# Tuning a nanobody against CyaY

The target is the iron donor protein CyaY from Alphaproteobacteria.

Target sequence: MNNFKEAANKTLNQIFDMVEKNYEFLEVDFEDENLKIEKDEKVFIVSVHNPTSQIWLSSPISGAHHFELINNTNDWIGTRDKNLNLIKVLEMELGSLK

Starting nanobody, numbered sequentially along the chain: QVQLVESGGGLVQPGGSLRLSCAASRSLSDFELVGWYRQAPGKERESVASHLSDGTTYYADSVKGRFTISRDNAKNTVYLQMNSLKPEDTAVYYCTTVDKETFEESWGQGTQVTVSS

Backbone model:
Amino acid sequence: MNNFKEAANKTLNQIFDMVEKNYEFLEVDFEDENLKIEKDEKVFIVSVHNPTSQIWLSSPISGAHHFELINNTNDWIGTRDKNLNLIKVLEMELGSLK
Amino acid sequence: QVQLVESGGGLVQPGGSLRLSCAASRSLSDFELVGWYRQAPGKERESVASHLSDGTTYYADSVKGRFTISRDNAKNTVYLQMNSLKPEDTAVYYCTTVDKETFEESWGQGTQVTVSS
């Protein structure tokens, strides 16, 4: 419960820092548990969804994804595809915009 | 830019039932989530029930087994069937949606449910 909220916000902060550091060509804005990453008209949204205890990703490339926290670590795994990891999906897709 | 209009609230005795409706001004297929929140006097809002685009439903523990969320895509309407109502279910109930692309939340004006003997 408190673990979810802390882990989700930590993860969004980590994503924010990653984008600022490694993807300087992207615009990033983080406000109120909602992270927006843009290049031109392509917009990614990463949002904390409290009612389901999930992180949601809206990707202009791959669509909507829902991730749940698995294990004691900060691993966020797709609820609809257990092979998807939130950070890896973002790295792959943001990397493709370089 | 969706309008949500709730109806079906009212006064009911403990153990009774009510069915809430929420008419949306747009197709329900536009939303990643449709759902219901409630807020009792002096309390924070709480999620009651959610219906995701993939058909998955979520319920607050306090209403599991008593409340059922459903939707009618042809009528752009979301329902909350509330059975075995208790005084602690007394609240204003809000219909909510989350946009598939932007994740923007939209809210109706609410409908009062009062459970009193």
């Amino acid at each position: 419960m408190n673990n979810f909220k802390e882990a989700a916000n930590k993860t969004l902060n980590q994503i924010f820092d990653m984008v600022e550091k490694n993807y300087e060509f992207l615009e990033v804005d983080f406000e109120d548990e909602n992270l927006k990453i843009e290049k031109d008209e392509k917009v990614f949204i990463v949002s904390v969804h409290n009612p389901t205890s999930q992180i949601w990703l809206s990707s202009p490339i791959s669509g909507a994804h829902h991730f749940e926290l698995i294990n004691n670590t900060n691993d966020w795994i797709g609820t609809r595809d257990k092979n998807l990891n939130l950070i890896k999906v973002l790295e792959m897709e943001l990397g493709s915009l370089k | 830019q969706v309008q949500l209009v709730e109806s079906g609230g009212g006064l009911v005795q403990p153990g009774g039932s009510l069915r809430l409706s929420c008419a949306a001004s747009r197709s329900l297929s536009d939303f990643e989530l449709v759902g219901w929140y409630r807020q009792a006097p002096g309390k924070e809002r709480e999620s009651v029930a959610s219906h995701l685009s993939d058909g998955t439903t979520y319920y607050a523990d306090s209403v599991k087994g008593r409340f059922t969320i459903s939707r009618d895509n042809a009528k752009n309407t979301v329902y909350l069937q509330m059975n075995s109502l208790k005084p602690e279910d007394t609240a204003v109930y809000y219909c909510t949606t989350v946009d598939k692309e932007t994740f923007e939340e939209s809210w109706g004006q609410g409908t009062q449910v009062t459970v009193s003997s």

All structures and binding outcomes here are computational predictions, and none has been measured.

## Trial 1: T102Y

The binder's Thr102, in CDR3, only grazes the target's Ile45. Replacing it with tyrosine is predicted to strengthen binding greatly, and the mutation is kept. Tyr102 packs against the target's Val43 and Ile45, while the binder's Phe103 gains contact with target Ala64. The ring probably covers a hydrophobic strand surface that threonine was too short to reach.

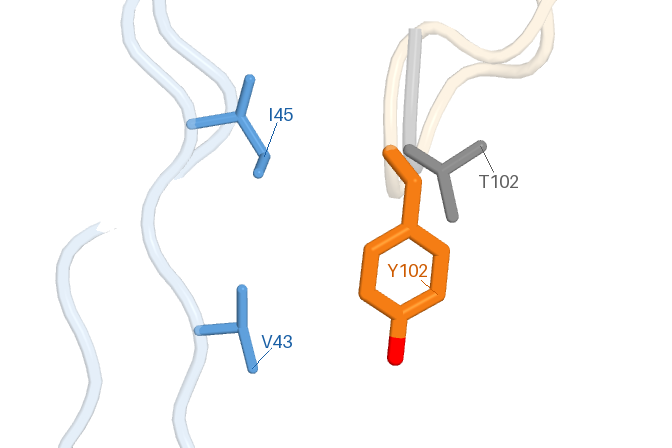
T102Y beside target Val43 and Ile45, with the old side chain gray, the new one orange and target residues blue. Throughout, dashed lines are the polar contacts of just the one model drawn; a bond that most other predictions lack is treated as absent in the text.

## Trial 2: S53E/D54E/F103L

In CDR2, Ser53 hydrogen-bonds to the target's Arg80, and Asp54 packs against it and forms a salt bridge. In CDR3, Phe103 touches target Ile45, Trp56, Leu57, Ser58 and Ala64. Predicted affinity is much lower for the triple mutant. Glu53 finds no stable partner, Glu54 retains only the salt bridge, and Leu103 loses Leu57 and Ala64. This trial alone cannot apportion the blame.

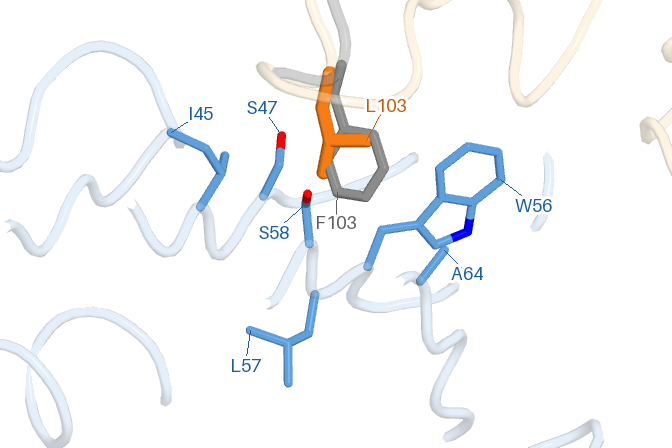
F103L among target Ile45, Ser47, Trp56, Leu57, Ser58 and Ala64.

## Trial 3: F103L

Now only Phe103 changes, with the same starting contacts. The result is again a large predicted loss. Leucine misses target Leu57 and Ala64, and the binder's Tyr102 slips off target Ile45. In this background, the larger ring seems to support both CDR3 positions.

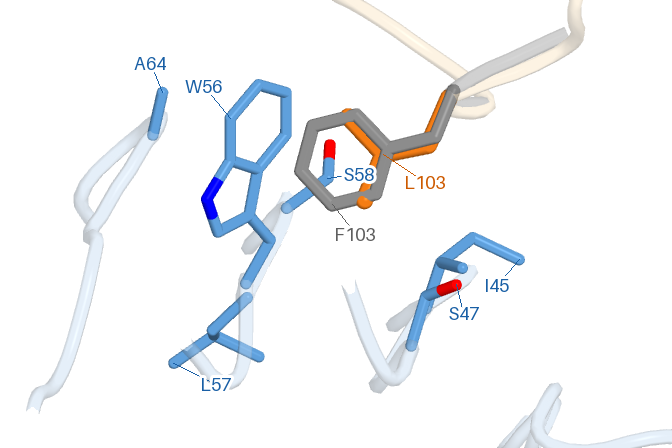
F103L alone, with target Ile45, Ser47, Trp56, Leu57, Ser58 and Ala64.

## Trial 4: D54L

Leucine replaces the binder's Asp54, the salt-bridge partner of target Arg80. By the model, this variant is far less likely to bind. No reliable bound arrangement emerges, plausibly because leucine cannot pair with arginine's positive charge.

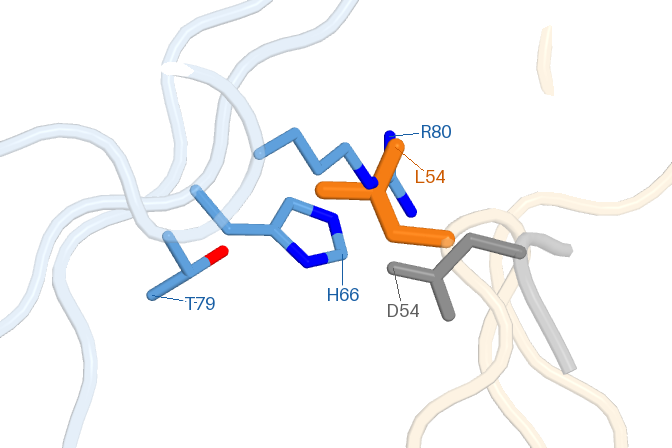
D54L overlaid on the earlier design's pose, near target His66, Thr79 and Arg80.

## Trial 5: L33A

Leu33, in CDR1, rests against the target's Trp56. Trimming it to alanine is predicted to be beneficial, so L33A joins T102Y in the best design so far. Ala33 still touches Trp56, and the binder's framework residue Tyr37 now reaches target Pro51. Phe103 trades target Ala64 for Ser47, and the binder's Lys100 loses a backbone hydrogen bond to target Ser58. The smaller side chain may let the surfaces settle together differently.

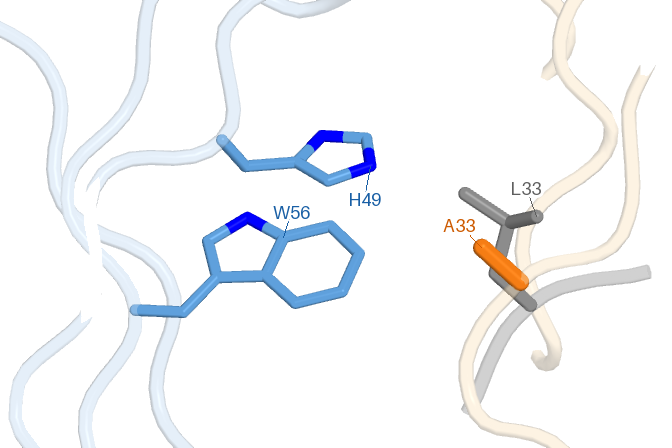
L33A beside target His49 and Trp56.

## Trial 6: F103L

Leucine replaces Phe103 again, but the ring now touches target Ile45, Ser47, Trp56, Leu57 and Ser58. This time the mutation is predicted to be neutral, and it is not adopted. Leu103 keeps all those partners except Leu57, and Lys100 regains its backbone bond. With Ala33 present, the ring has no Ala64 contact to lose, which may be why the same mutation fares differently.

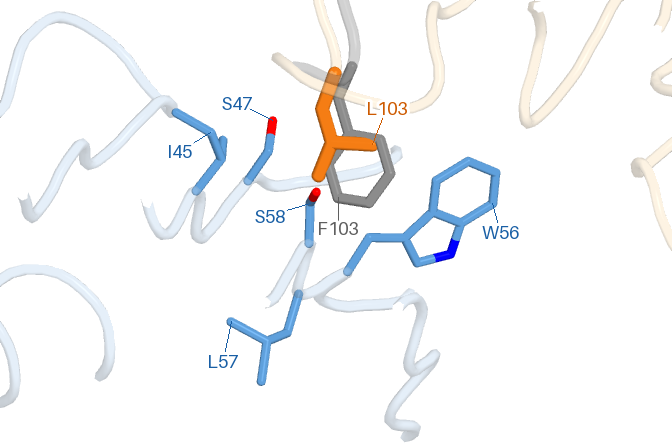
F103L with target Ile45, Ser47, Trp56, Leu57 and Ser58.

## Trial 7: E101S

Glu101, in CDR3, makes a backbone hydrogen bond to the target's Ser58. Serine leaves predicted affinity about unchanged, so glutamate stays. The bond survives, as one would expect of a contact that does not use the binder's side chain.

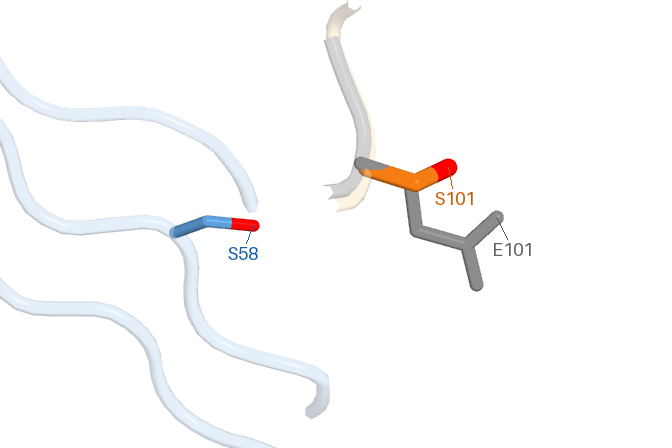
E101S next to target Ser58.

## Trial 8: V98Y

Val98, also in CDR3, lightly brushes target His49 and Trp56. Tyrosine here is predicted to weaken binding sharply. It packs against His49, but the binder's Asp54 stops packing against target Arg80. The added bulk may push the binder out of position, so a light contact need not mean spare room.

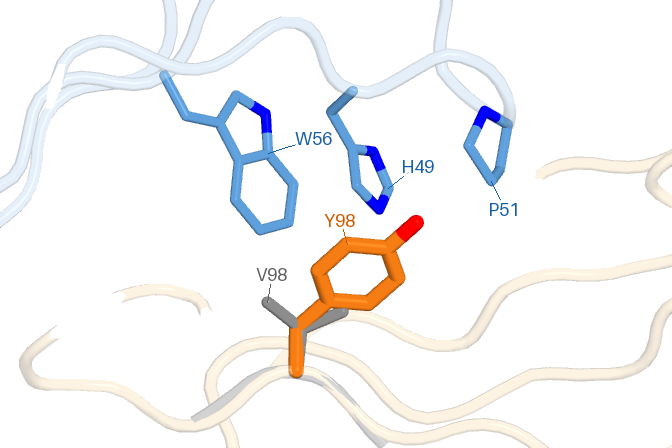
V98Y near target His49, Pro51 and Trp56.

## Trial 9: Y58Q

The binder's Tyr58, in CDR2, lies against target Thr52 and hydrogen-bonds to target Gln54. Glutamine brings a large predicted loss. The Thr52 contact remains, but the hydrogen bond disappears. Although glutamine is polar, it probably lacks the reach and rigidity that position tyrosine's hydroxyl.

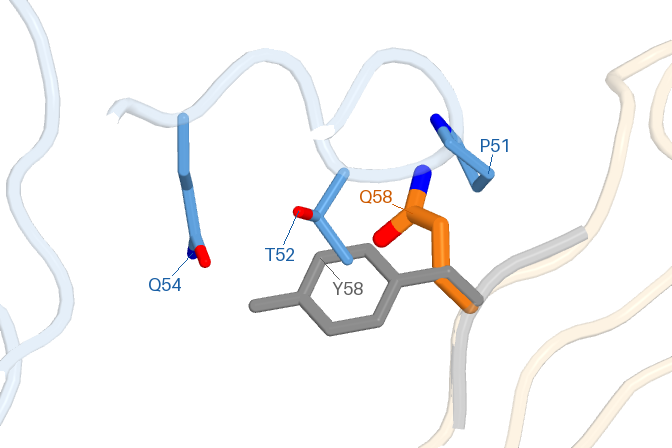
Y58Q with target Pro51, Thr52 and Gln54.

## Trial 10: D54W/Y58W/F103Y

These mutations replace Asp54, paired with target Arg80; Tyr58, bonded to target Gln54; and Phe103, on the target's strands around Trp56. The combination is predicted to be strongly deleterious, and the model cannot place the binder with confidence. Removing both the acid and Tyr58's hydroxyl is a plausible cause, though no single mutation is isolated.

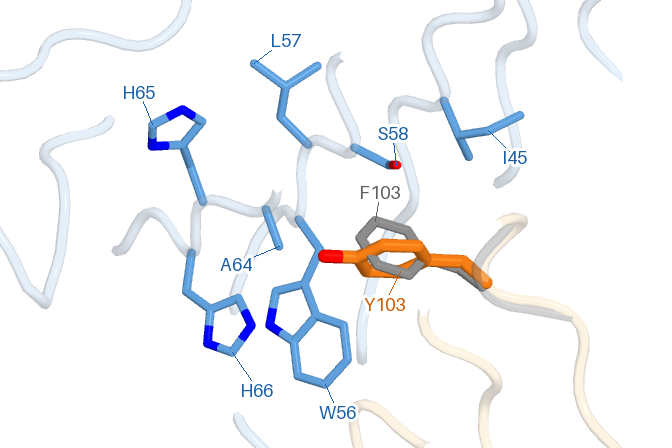
F103Y overlaid on the earlier design's pose, with target Ile45, Trp56, Leu57, Ser58, Ala64, His65 and His66.

## Trial 11: E32F

Glu32, in CDR1, packs against target Trp56 and His66, hydrogen-bonds to His66 and forms a salt bridge with target Arg80. With phenylalanine, predicted affinity falls steeply. No dependable pose is found, perhaps because a nonpolar ring can replace neither the hydrogen bond nor the charge.

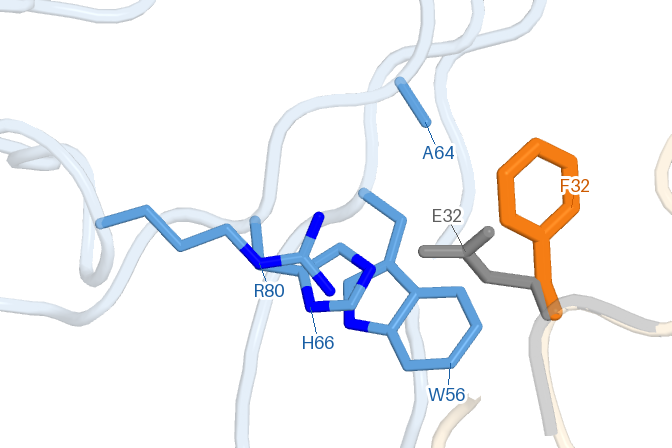
E32F overlaid on the earlier design's pose, near target Trp56, Ala64, His66 and Arg80.

## Trial 12: L52Y

The binder's Leu52, in CDR2, touches target Thr52 and Trp56. Tyrosine is predicted to weaken binding. It adds packing against target His49 and His66 and a hydrogen bond to His49, but its neighbors pay. The binder's Tyr58 shifts toward target Pro51 and loses its bond to Gln54, while Tyr37 leaves Pro51. The ring appears to disturb more than it contributes.

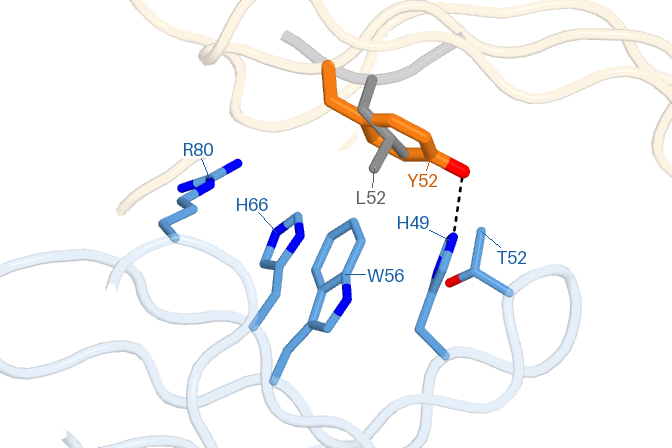
L52Y among target His49, Thr52, Trp56, His66 and Arg80.

## Trial 13: F103M

Methionine replaces Phe103 and its packing against target Ile45, Ser47, Trp56, Leu57 and Ser58. The model rates this variant less likely to bind. Met103 loses both Ser47 and Leu57, although Lys100 recovers its backbone bond. Leucine kept Ser47 in this background, so a branched side chain may fit better than a flexible, linear one.

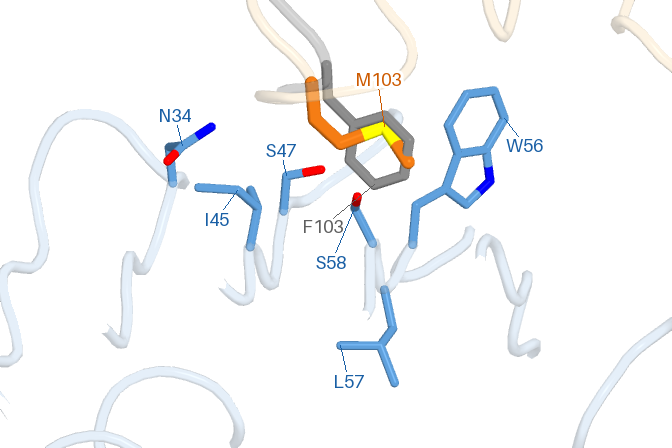
F103M with target Asn34, Ile45, Ser47, Trp56, Leu57 and Ser58.

## Trial 14: E32S

Serine takes the place of Glu32, which engages target Trp56, His66 and Arg80. The predicted loss is large, and the binder's placement becomes uncertain. Since a small polar residue fares poorly too, glutamate's length and charge probably matter.

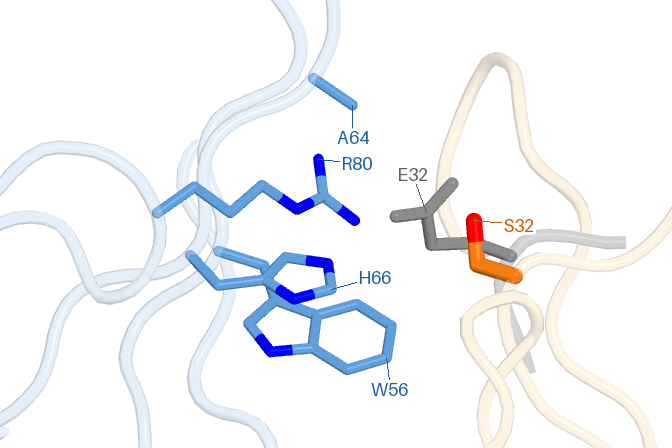
E32S near target Trp56, Ala64, His66 and Arg80.

## Trial 15: L52V/E101R/F103L

The binder's Leu52 touches target Thr52 and Trp56, Glu101 bonds through its backbone to target Ser58, and Phe103 covers the strands around Trp56. Together, the mutations are predicted to strengthen binding, and all three are carried forward. Val52 keeps only Trp56, Arg101 preserves the backbone bond, and Leu103 gives up only Leu57. The binder's Lys100 bonds to Ser58 again.

These contacts do not readily explain the gain. F103L alone was neutral in this background, and neither other mutation is tested alone, so the credit belongs to the set.

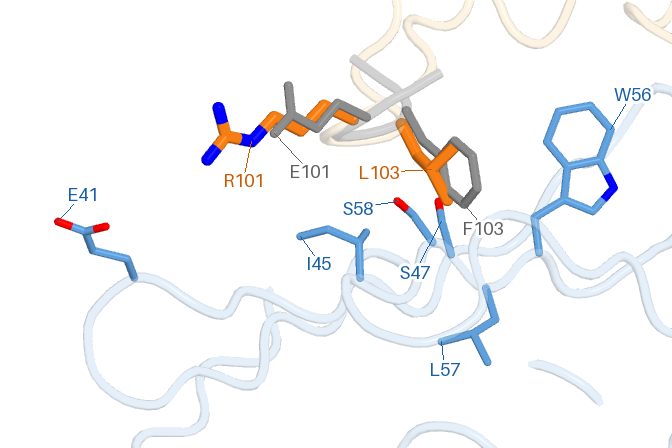
F103L and E101R with target Glu41, Ile45, Ser47, Trp56, Leu57 and Ser58.

## Trial 16: E32R

In the best design so far, Glu32 touches target Trp56 and His66 and hydrogen-bonds to His66, though its Arg80 salt bridge is absent. Reversing its charge makes predicted affinity much lower. Arg32 keeps those contacts and adds target Ala64, but the binder's Asp54 loses its packing against Arg80, and Lys100 loses its backbone bond. A positive charge may be unwelcome so near the target's arginine.

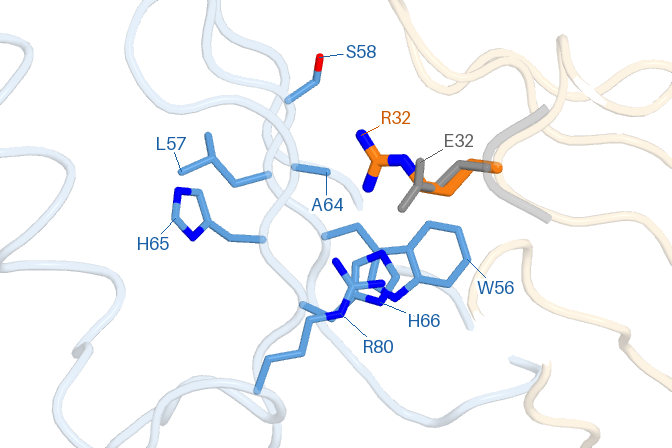
E32R with target Trp56, Leu57, Ser58, Ala64, His65, His66 and Arg80.

## Trial 17: V52F

The binder's Val52 touches only target Trp56. Phenylalanine is predicted to be strongly deleterious. It also reaches target His49, Thr52 and His66, but the binder's Tyr58 loses its bond to target Gln54, Tyr37 leaves target Pro51, and Glu32 stops packing against His66. As with tyrosine, a ring here seems to crowd out more useful contacts.

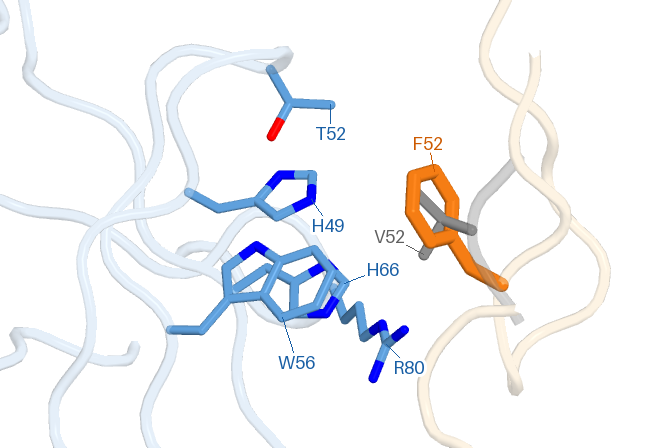
V52F among target His49, Thr52, Trp56, His66 and Arg80.

## The final design

The best design overall comes from trial 15 and carries L33A/L52V/E101R/T102Y/F103L. Its interface is modelled with confidence, and its predicted affinity is far higher than the starting nanobody's.

Final sequence: QVQLVESGGGLVQPGGSLRLSCAASRSLSDFEAVGWYRQAPGKERESVASHVSDGTTYYADSVKGRFTISRDNAKNTVYLQMNSLKPEDTAVYYCTTVDKRYLEESWGQGTQVTVSS

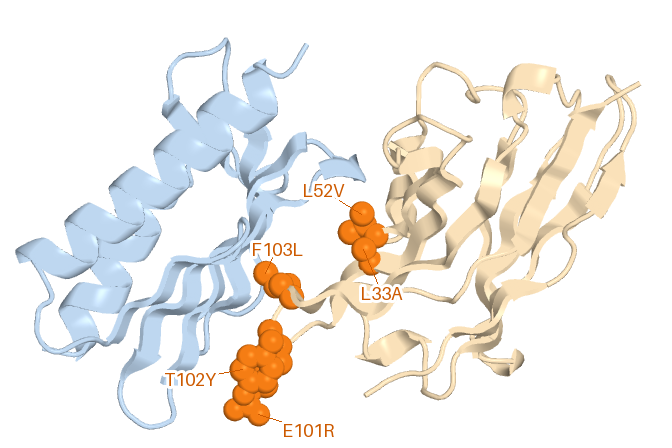
The final complex, with the target pale blue, the binder pale orange and side chains that differ from the start as orange spheres.

## What CyaY wants from a binder

The predictions favor compact hydrophobic side chains around the target's Trp56: alanine at binder position 33 and valine at 52 and 98. On the neighboring strand surface, they favor tyrosine at binder position 102, covering target Val43 and Ile45. Position 103 suits phenylalanine, or leucine once Ala33 is present, better than methionine.

The favored polar anchors are the binder's Glu32 against target His66, Asp54 against target Arg80, and Tyr58 against target Gln54. Binder positions 100 and 101 hold target Ser58 through backbone bonds, and 101 appears tolerant of different side chains. The framework's Tyr37 and Ser47 rest on target Pro51, though neither is varied here.

The model argues against aromatic rings at binder positions 52 and 98, removing the acid at 32 or 54, and giving up Tyr58. Extra contacts at one residue can accompany a predicted loss when its neighbors are displaced.